Designing a minibinder against an HTH asnC-type domain-containing protein

A leucine on a helix, lying beside a strand whose backbone is open to pairing, marks the binding site on this HTH asnC-type domain-containing protein from Pseudomonadota. Every complex described here is a computed model, and every binding outcome is a prediction drawn from those models.

Target sequence: MKRDEIELDEADRRLLGAVQKDASVSQAELADLAAVSPSQVSRRLARLKEFGVLRGIVGVLEPKLAGLTCSAIIRVRLRDHAAANVRAFRDLVERMDEVTLCVMTTGETDYLIKVVARDLPHFQEIVQSKLLRCAAIAHMESSIILEHLKDTTALPLGDT

Starting minibinder, 74 residues: SYVPATLRVPMSLSEEDQKIVVNVYQALLDAYRDGEDIDAVFEEALKKYSEEVAEILREDVGEFAEQVKETQNQ

Folding the sequences together gives this model.
């Protein structure tokens, strides 16, 4: 087995399945769910964190209730794929707290980003003051998210 | 069928007219979320401003208004 590979056994999958949905579940409850001792829960979670499959534990917020009423998907095409342009765009996005997702995709669009803002006027300000000032960007198309029909961080780990 | 709503705010507009365009988008989004009549909200906005601004709204915001109206009716 390569150094960067880990095999998740059934107990690991059950622990990850529970923790990714609610990290406040008690150690005793996790032990029951995974059919292992409480000490095994701690050791397994520590190993899963160290390996990196469990990247962290975070609070998940409802954006509207936090005053962030506007979300948008922006499709971005760079002027070209020269290393300087790619680096300039990536550095910009890394500095923007308003960008909650940035992915490089196949097809005609180079990147897809998700931007959150208080409202549409604030979203436009973000676009104008940050994205439109990036010389590496050739084209952007903003699509306003009308409704989040499904928005989860949970990953399918199998039927558990 | 899915048709994404596109936001366009021409940068050639004055800062004041850009704010008007954005505020009309916001009003249409609010109407969509509240289940209000999209056509009524858009027509009220067209009447509120000069014909020059209203033409800009028809050209740049009209497609968004139609898309959210179609989505609301589904």
């Amino acid at each position: 087995m390569k150094r960067d590979e880990i095999e998740l056994d059934e107990a690991d999958r059950r622990l990850l399945g529970a923790v990714q949905k609610d990290a406040s579940v008690s150690q005793a409850e996790l032990a029951d769910l995974a059919a292992v001792s409480p000490s095994q829960v701690s050791r397994r979670l520590a190993r899963l964190k160290e390996f990196g499959v469990l990247r962290g534990i975070v609070g998940v917020l409802e954006p509207k209730l936090a005053g962030l009423t506007c979300s948008a998907i922006i499709r971005v095409r760079l002027r070209d794929h020269a290393a300087a342009n790619v680096r300039a765009f990536r550095d910009l996005v890394e500095r923007m707290d308003e960008v909650t997702l940035c992915v490089m995709t196949t097809g005609e669009t180079d990147y897809l980003i998700k931007v959150v803002a208080r409202d549409l006027p604030h979203f436009q300000e973000i676009v104008q003051s940050k994205l439109l000032r990036c010389a590496a960007i050739a084209h952007m198309e903003s699509s306003i998210i009308l409704e989040h029909l499904k928005d989860t961080t949970a990953l399918p780990l199998g039927d558990t | 069928s899915y048709v994404p709503a596109t936001l366009r705010v021409p940068m050639s507009l004055s800062e004041e007219d850009q704010k008007i365009v954005v505020n009309v988008y916001q009003a249409l989004l609010d109407a969509y979320r509240d289940g209000e009549d999209i056509d009524a909200v858009f027509e009220e906005a067209l009447k509120k401003y000069s014909e020059e601004v209203a033409e800009i709204l028809r050209e740049d915001v009209g497609e968004f208004a139609e898309q959210v109206k179609e989505t609301q009716n589904q």

That leucine is the target's L120, and the binder's first helix meets it with V22, Q26 and L29. The binder's A5 and L7 form backbone hydrogen bonds with the target strand at I144 and S142. Each variant is compared with the template, the best design up to that point.

A5→M in the binder's strand, with M11→V in the following loop, ranks lower. In the template, A5 pairs with target I144 and M11 lies against target Q128 and L132. The variant cannot be placed reliably, so neither mutation can be singled out.

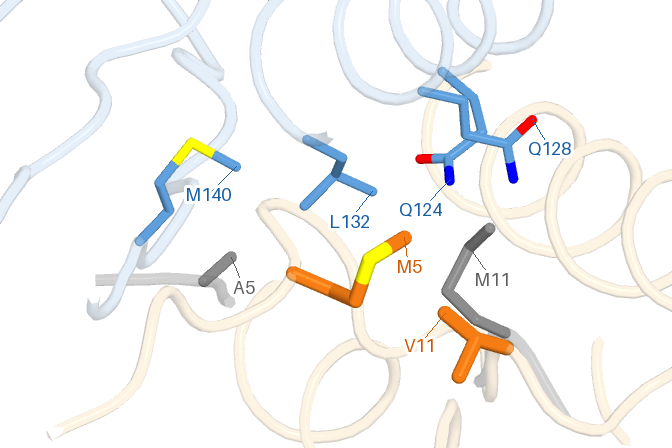
A5→M and M11→V laid onto the earlier pose near target Q128 and L132, with old side chains gray, new ones orange and target residues blue. In every panel, a dashed line is a polar contact in that particular model; some don't hold up in repeat predictions, and the text doesn't count them.

L29→Y in the first helix leaves predicted binding about the same. The side chain trades target L120 for L146, while binder Q26 gains contact with target P121 and binder R33 loses its hydrogen bond to the backbone of target T69. These changes may cancel, and the template keeps leucine.

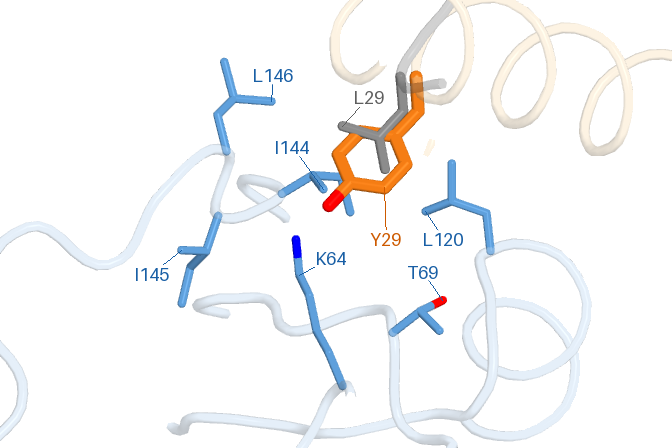
L29→Y near target T69, L120 and L146.

Q26→F, in the same helix, is a predicted loss. Glutamine both touches target L120 and hydrogen-bonds to its backbone. Phenylalanine cannot supply that bond, a plausible cause, although the variant yields no dependable model.

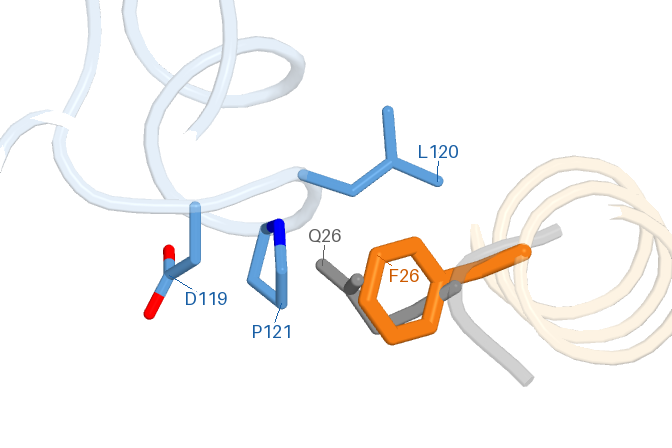
Q26→F beside target D119, L120 and P121.

With L7→E in the binder's loop, predicted binding is weaker. Leucine rests on target I144, and a charge probably suits that nonpolar surface poorly. Where the glutamate would sit is uncertain.

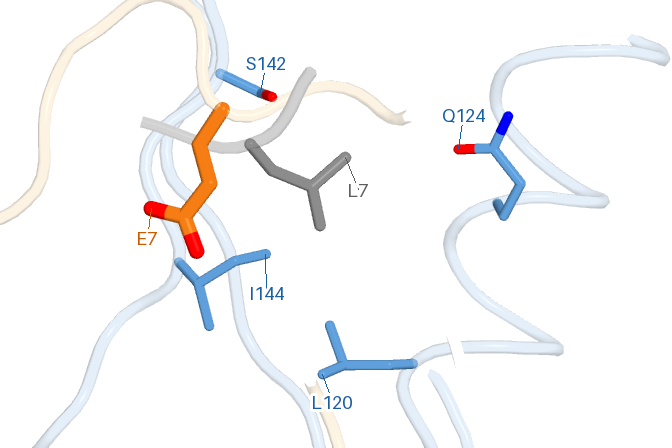
L7→E near target S142 and I144.

V22→L in the first helix ranks lower. Valine fits against target L120, P121 and Q124. The longer leucine may crowd them, but the modeled complex is too uncertain to show this.

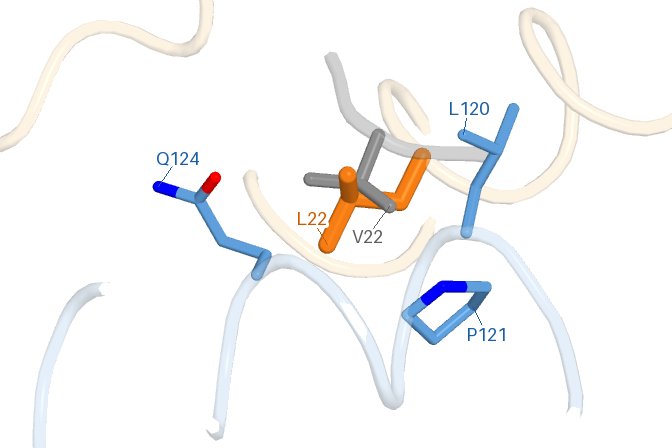
V22→L facing target L120, P121 and Q124.

L7→F brings a predicted gain. Phenylalanine keeps the backbone bond to target S142 and the contact with I144, and its ring adds packing against L120, F123, Q124 and S142. It appears to fill a largely hydrophobic space between the target's helix and strand. F7 enters the template.

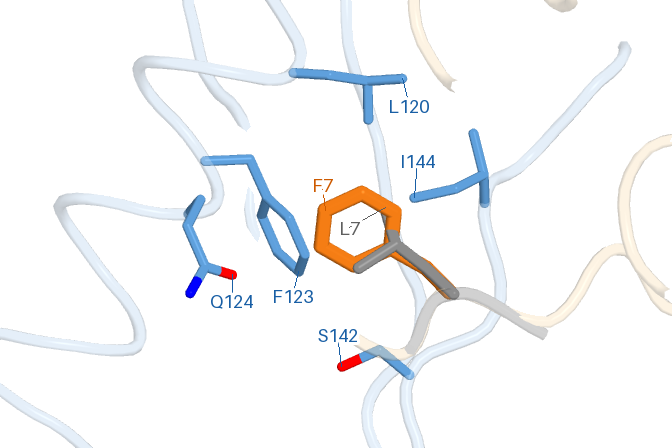
L7→F among target L120, F123, Q124, S142 and I144.

Predicted binding weakens with Y25→M in the first helix. Methionine settles against target L120, which tyrosine only grazes, and binder L29 and Y32 gain contacts with the target strand. However, binder R33 loses its bond to target T69, and F64 and V68 in the binder's third helix leave target I144 and L146. Those losses may outweigh the gains.

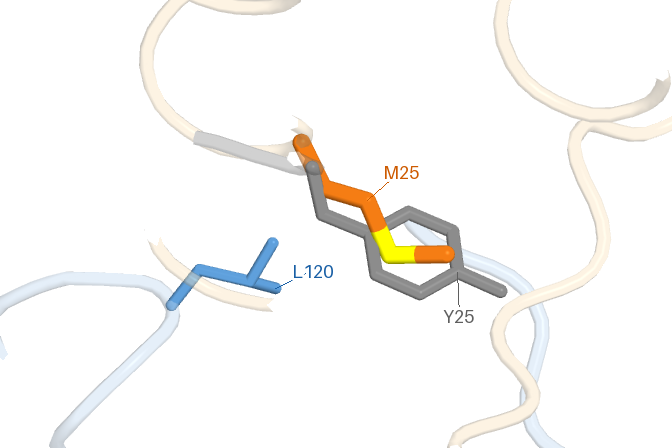
Y25→M beside target L120.

A5→H together with V22→L ranks far lower. A5 only brushes target S142 and S143 in this template, and histidine finds no lasting partner. Leucine keeps target P121 and Q124 but loses L120, while binder F7, M11 and Q26 also shed contacts. This agrees with the earlier result for V22→L, though histidine may share the cost.

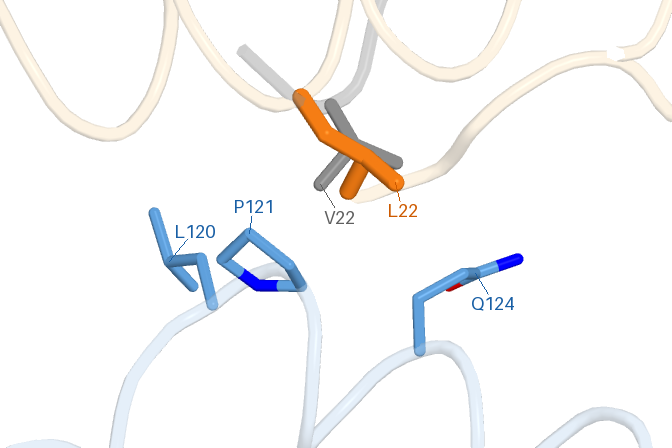
V22→L with target L120, P121 and Q124.

Combining F7→A with Y32→V in the first helix gives a large predicted loss. Both remove aromatic rings, one from the space beside target F123 and one from target L146. Lost packing is a likely cause, but there is no trustworthy structure, and the two effects cannot be separated.

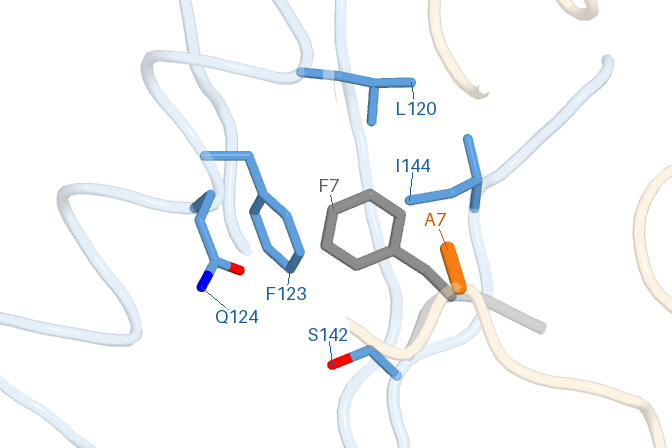
F7→A laid onto the earlier pose near target L120, F123 and I144.

P4→Y in the binder's strand makes predicted binding stronger. Proline has no consistent contact, whereas tyrosine lies on target S143. Binder V3 gains a backbone bond to target L146 and touches L149, and binder Y32 hydrogen-bonds to target E147. Proline restricts the backbone and lacks an amide hydrogen, so removing it may let the strands pair further. Y4 is carried forward.

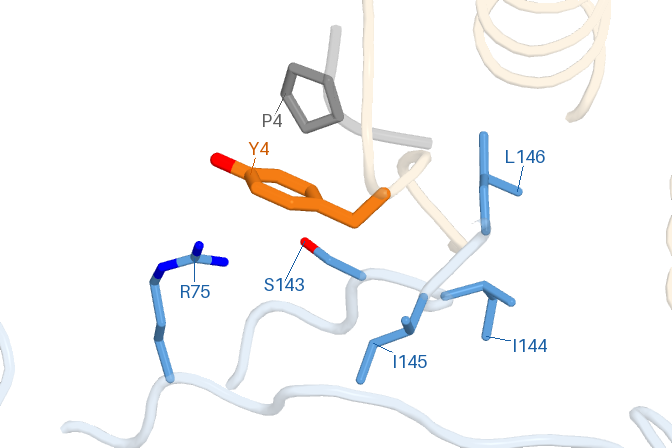
P4→Y near target S143 and L146, with the old binder laid onto the new pose.

F7→V ranks lower. Valine retains the backbone bond to target S142 and still touches I144, but gives up L120, F123 and Q124. It seems too short to span the gap from strand to helix.

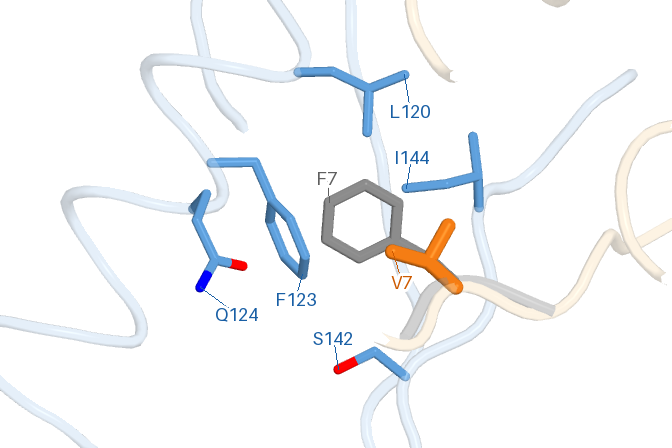
F7→V near target L120, F123 and I144.

For F7→Q paired with R33→T in the first helix, predicted binding is much weaker. Glutamine keeps the backbone bond and reaches target F123 and I144, but misses L120 and Q124. Threonine loses arginine's bond to target T69. Either the polar amide in a nonpolar space or the missing bond could contribute.

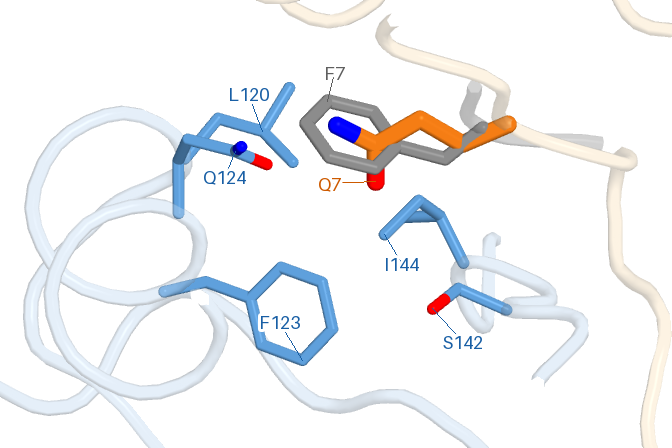
F7→Q among target L120, F123, Q124 and I144.

Y4→T with M11→Q ranks higher. Threonine touches target I144 and I145 as well as S143, while glutamine keeps target L132 and lets go of Q128. Binder S1 gains backbone bonds to target L149 and K150, and binder Y2 reaches target I73, although F7 loses target Q124. Threonine's preference for strands could explain the longer pairing, but neither mutation is tested alone. Both join the template.

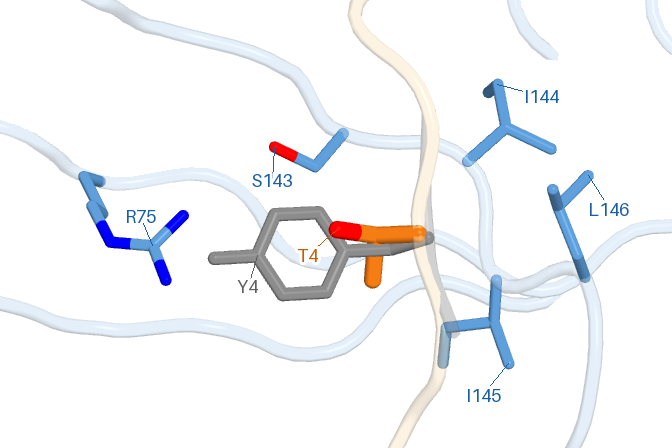
Y4→T alongside target S143, I144 and I145.

V22→S produces a large predicted loss. Of valine's partners on the target, serine keeps only P121. Binder F7 and Q18 pick up contacts with target Q124, but these apparently cannot replace the nonpolar cover over L120.

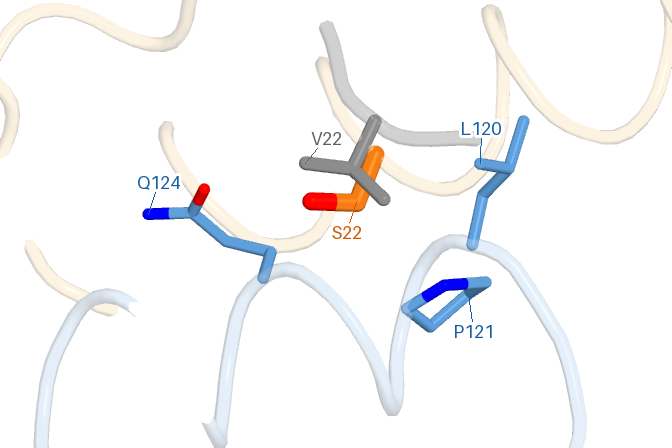
V22→S facing target L120, P121 and Q124.

T4→E ranks about level with the template. Glutamate forms a salt bridge with target R75 and a hydrogen bond with S143, while giving up I144 and I145. The polar gains may just offset the lost packing, and T4 stays.

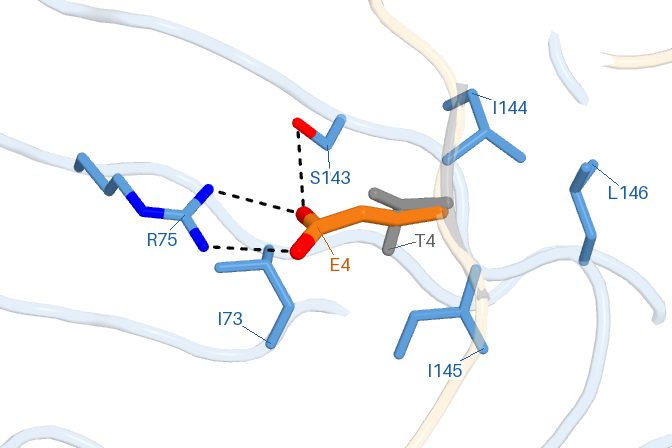
T4→E near target R75, S143 and I145.

Y2→D in the binder's strand makes little difference to predicted binding. Tyrosine lies against target I73, I145 and H148, whereas aspartate only skims L149, and binder S1 loses its backbone bonds. The contacts do not explain why this costs so little. The template retains Y2.

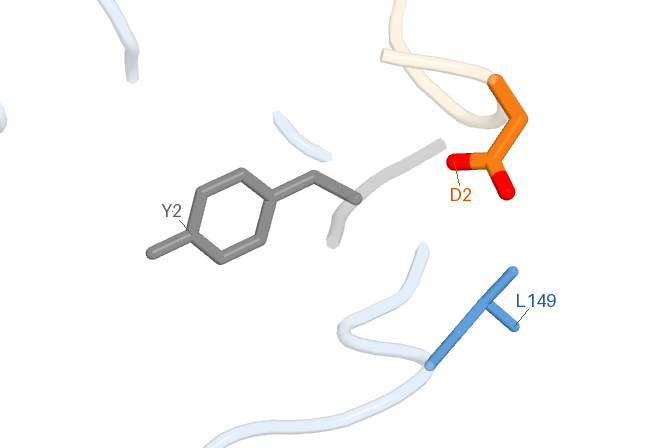
Y2→D near target L149, with the old binder laid onto the new pose.

V22→K ranks far lower. Lysine touches target P121 and Q124 but not L120, and binder F7 regains Q124. Taken with leucine and serine, this suggests that the position needs both valine's compact shape and its nonpolar character.

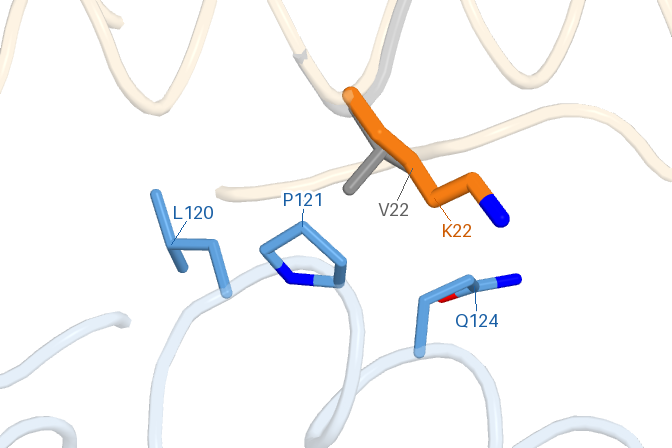
V22→K beside target L120, P121 and Q124.

Predicted binding is much weaker when Q11→W accompanies Y32→L. Tryptophan keeps the contact with target L132 and leucine the one with L146, but tyrosine's hydrogen bond to target E147 disappears. Binder R33 and T71 also part from target T69 and L146, while Y25 gains target L120. The losses cluster around binder position 32, though a cost from tryptophan cannot be excluded.

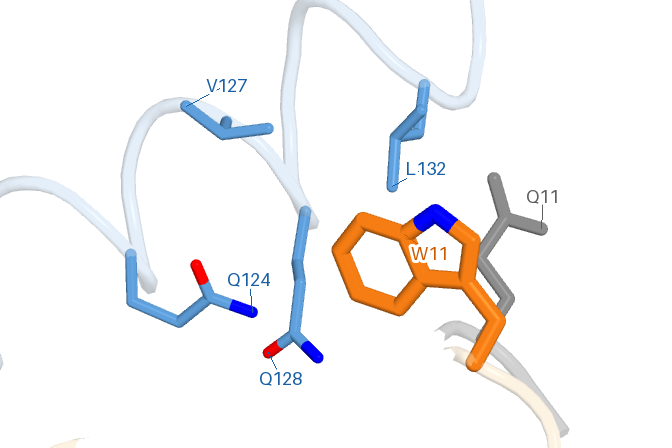
Q11→W near target V127, Q128 and L132.

Q11→E leaves the ranking essentially unchanged. Glutamate touches target L132 as glutamine does, and binder F7 regains target Q124. This loop position seems to tolerate a negative charge, and Q11 remains.

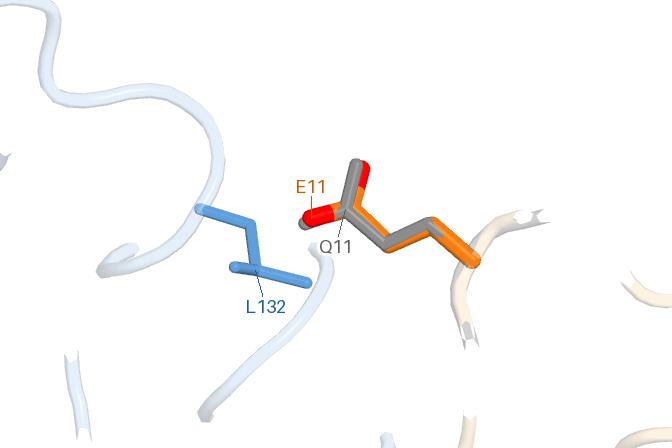
Q11→E beside target L132.

The best design overall carries P4→T, L7→F and M11→Q. It ranks far higher than the start, and its interface is predicted with confidence.

Final sequence: SYVTATFRVPQSLSEEDQKIVVNVYQALLDAYRDGEDIDAVFEEALKKYSEEVAEILREDVGEFAEQVKETQNQ

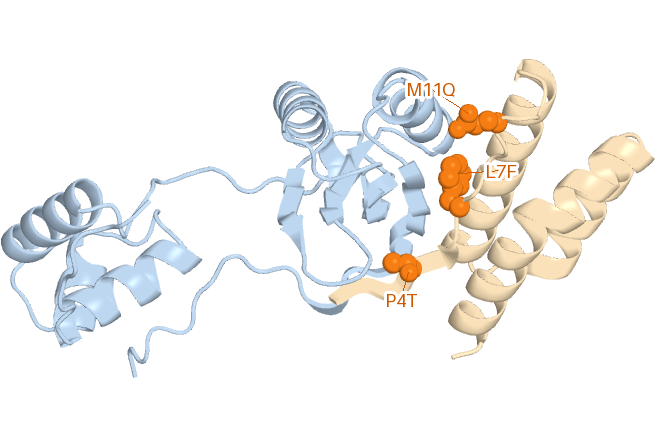
The final complex, with the target pale blue, the binder pale orange and side chains that differ from the start as orange spheres.

The predictions favor a binder that pairs its backbone along the target strand from S142 to K150 and covers the nonpolar surface around target L120. At binder position 7, phenylalanine does best of the residues tried, bridging strand and helix; smaller or charged replacements rank lower. Position 22 favors compact, nonpolar valine over leucine, serine or lysine. Position 4 accepts threonine or glutamate about equally, and proline is best avoided there.

Along the binder's first helix, the models support keeping Y25 and Q26. They also point to Y32 and R33, with their hydrogen bonds to target E147 and T69, though that evidence comes only from paired mutations. Binder positions 2, 11 and 29 look more forgiving, each accepting a chemically different residue with little change in predicted binding.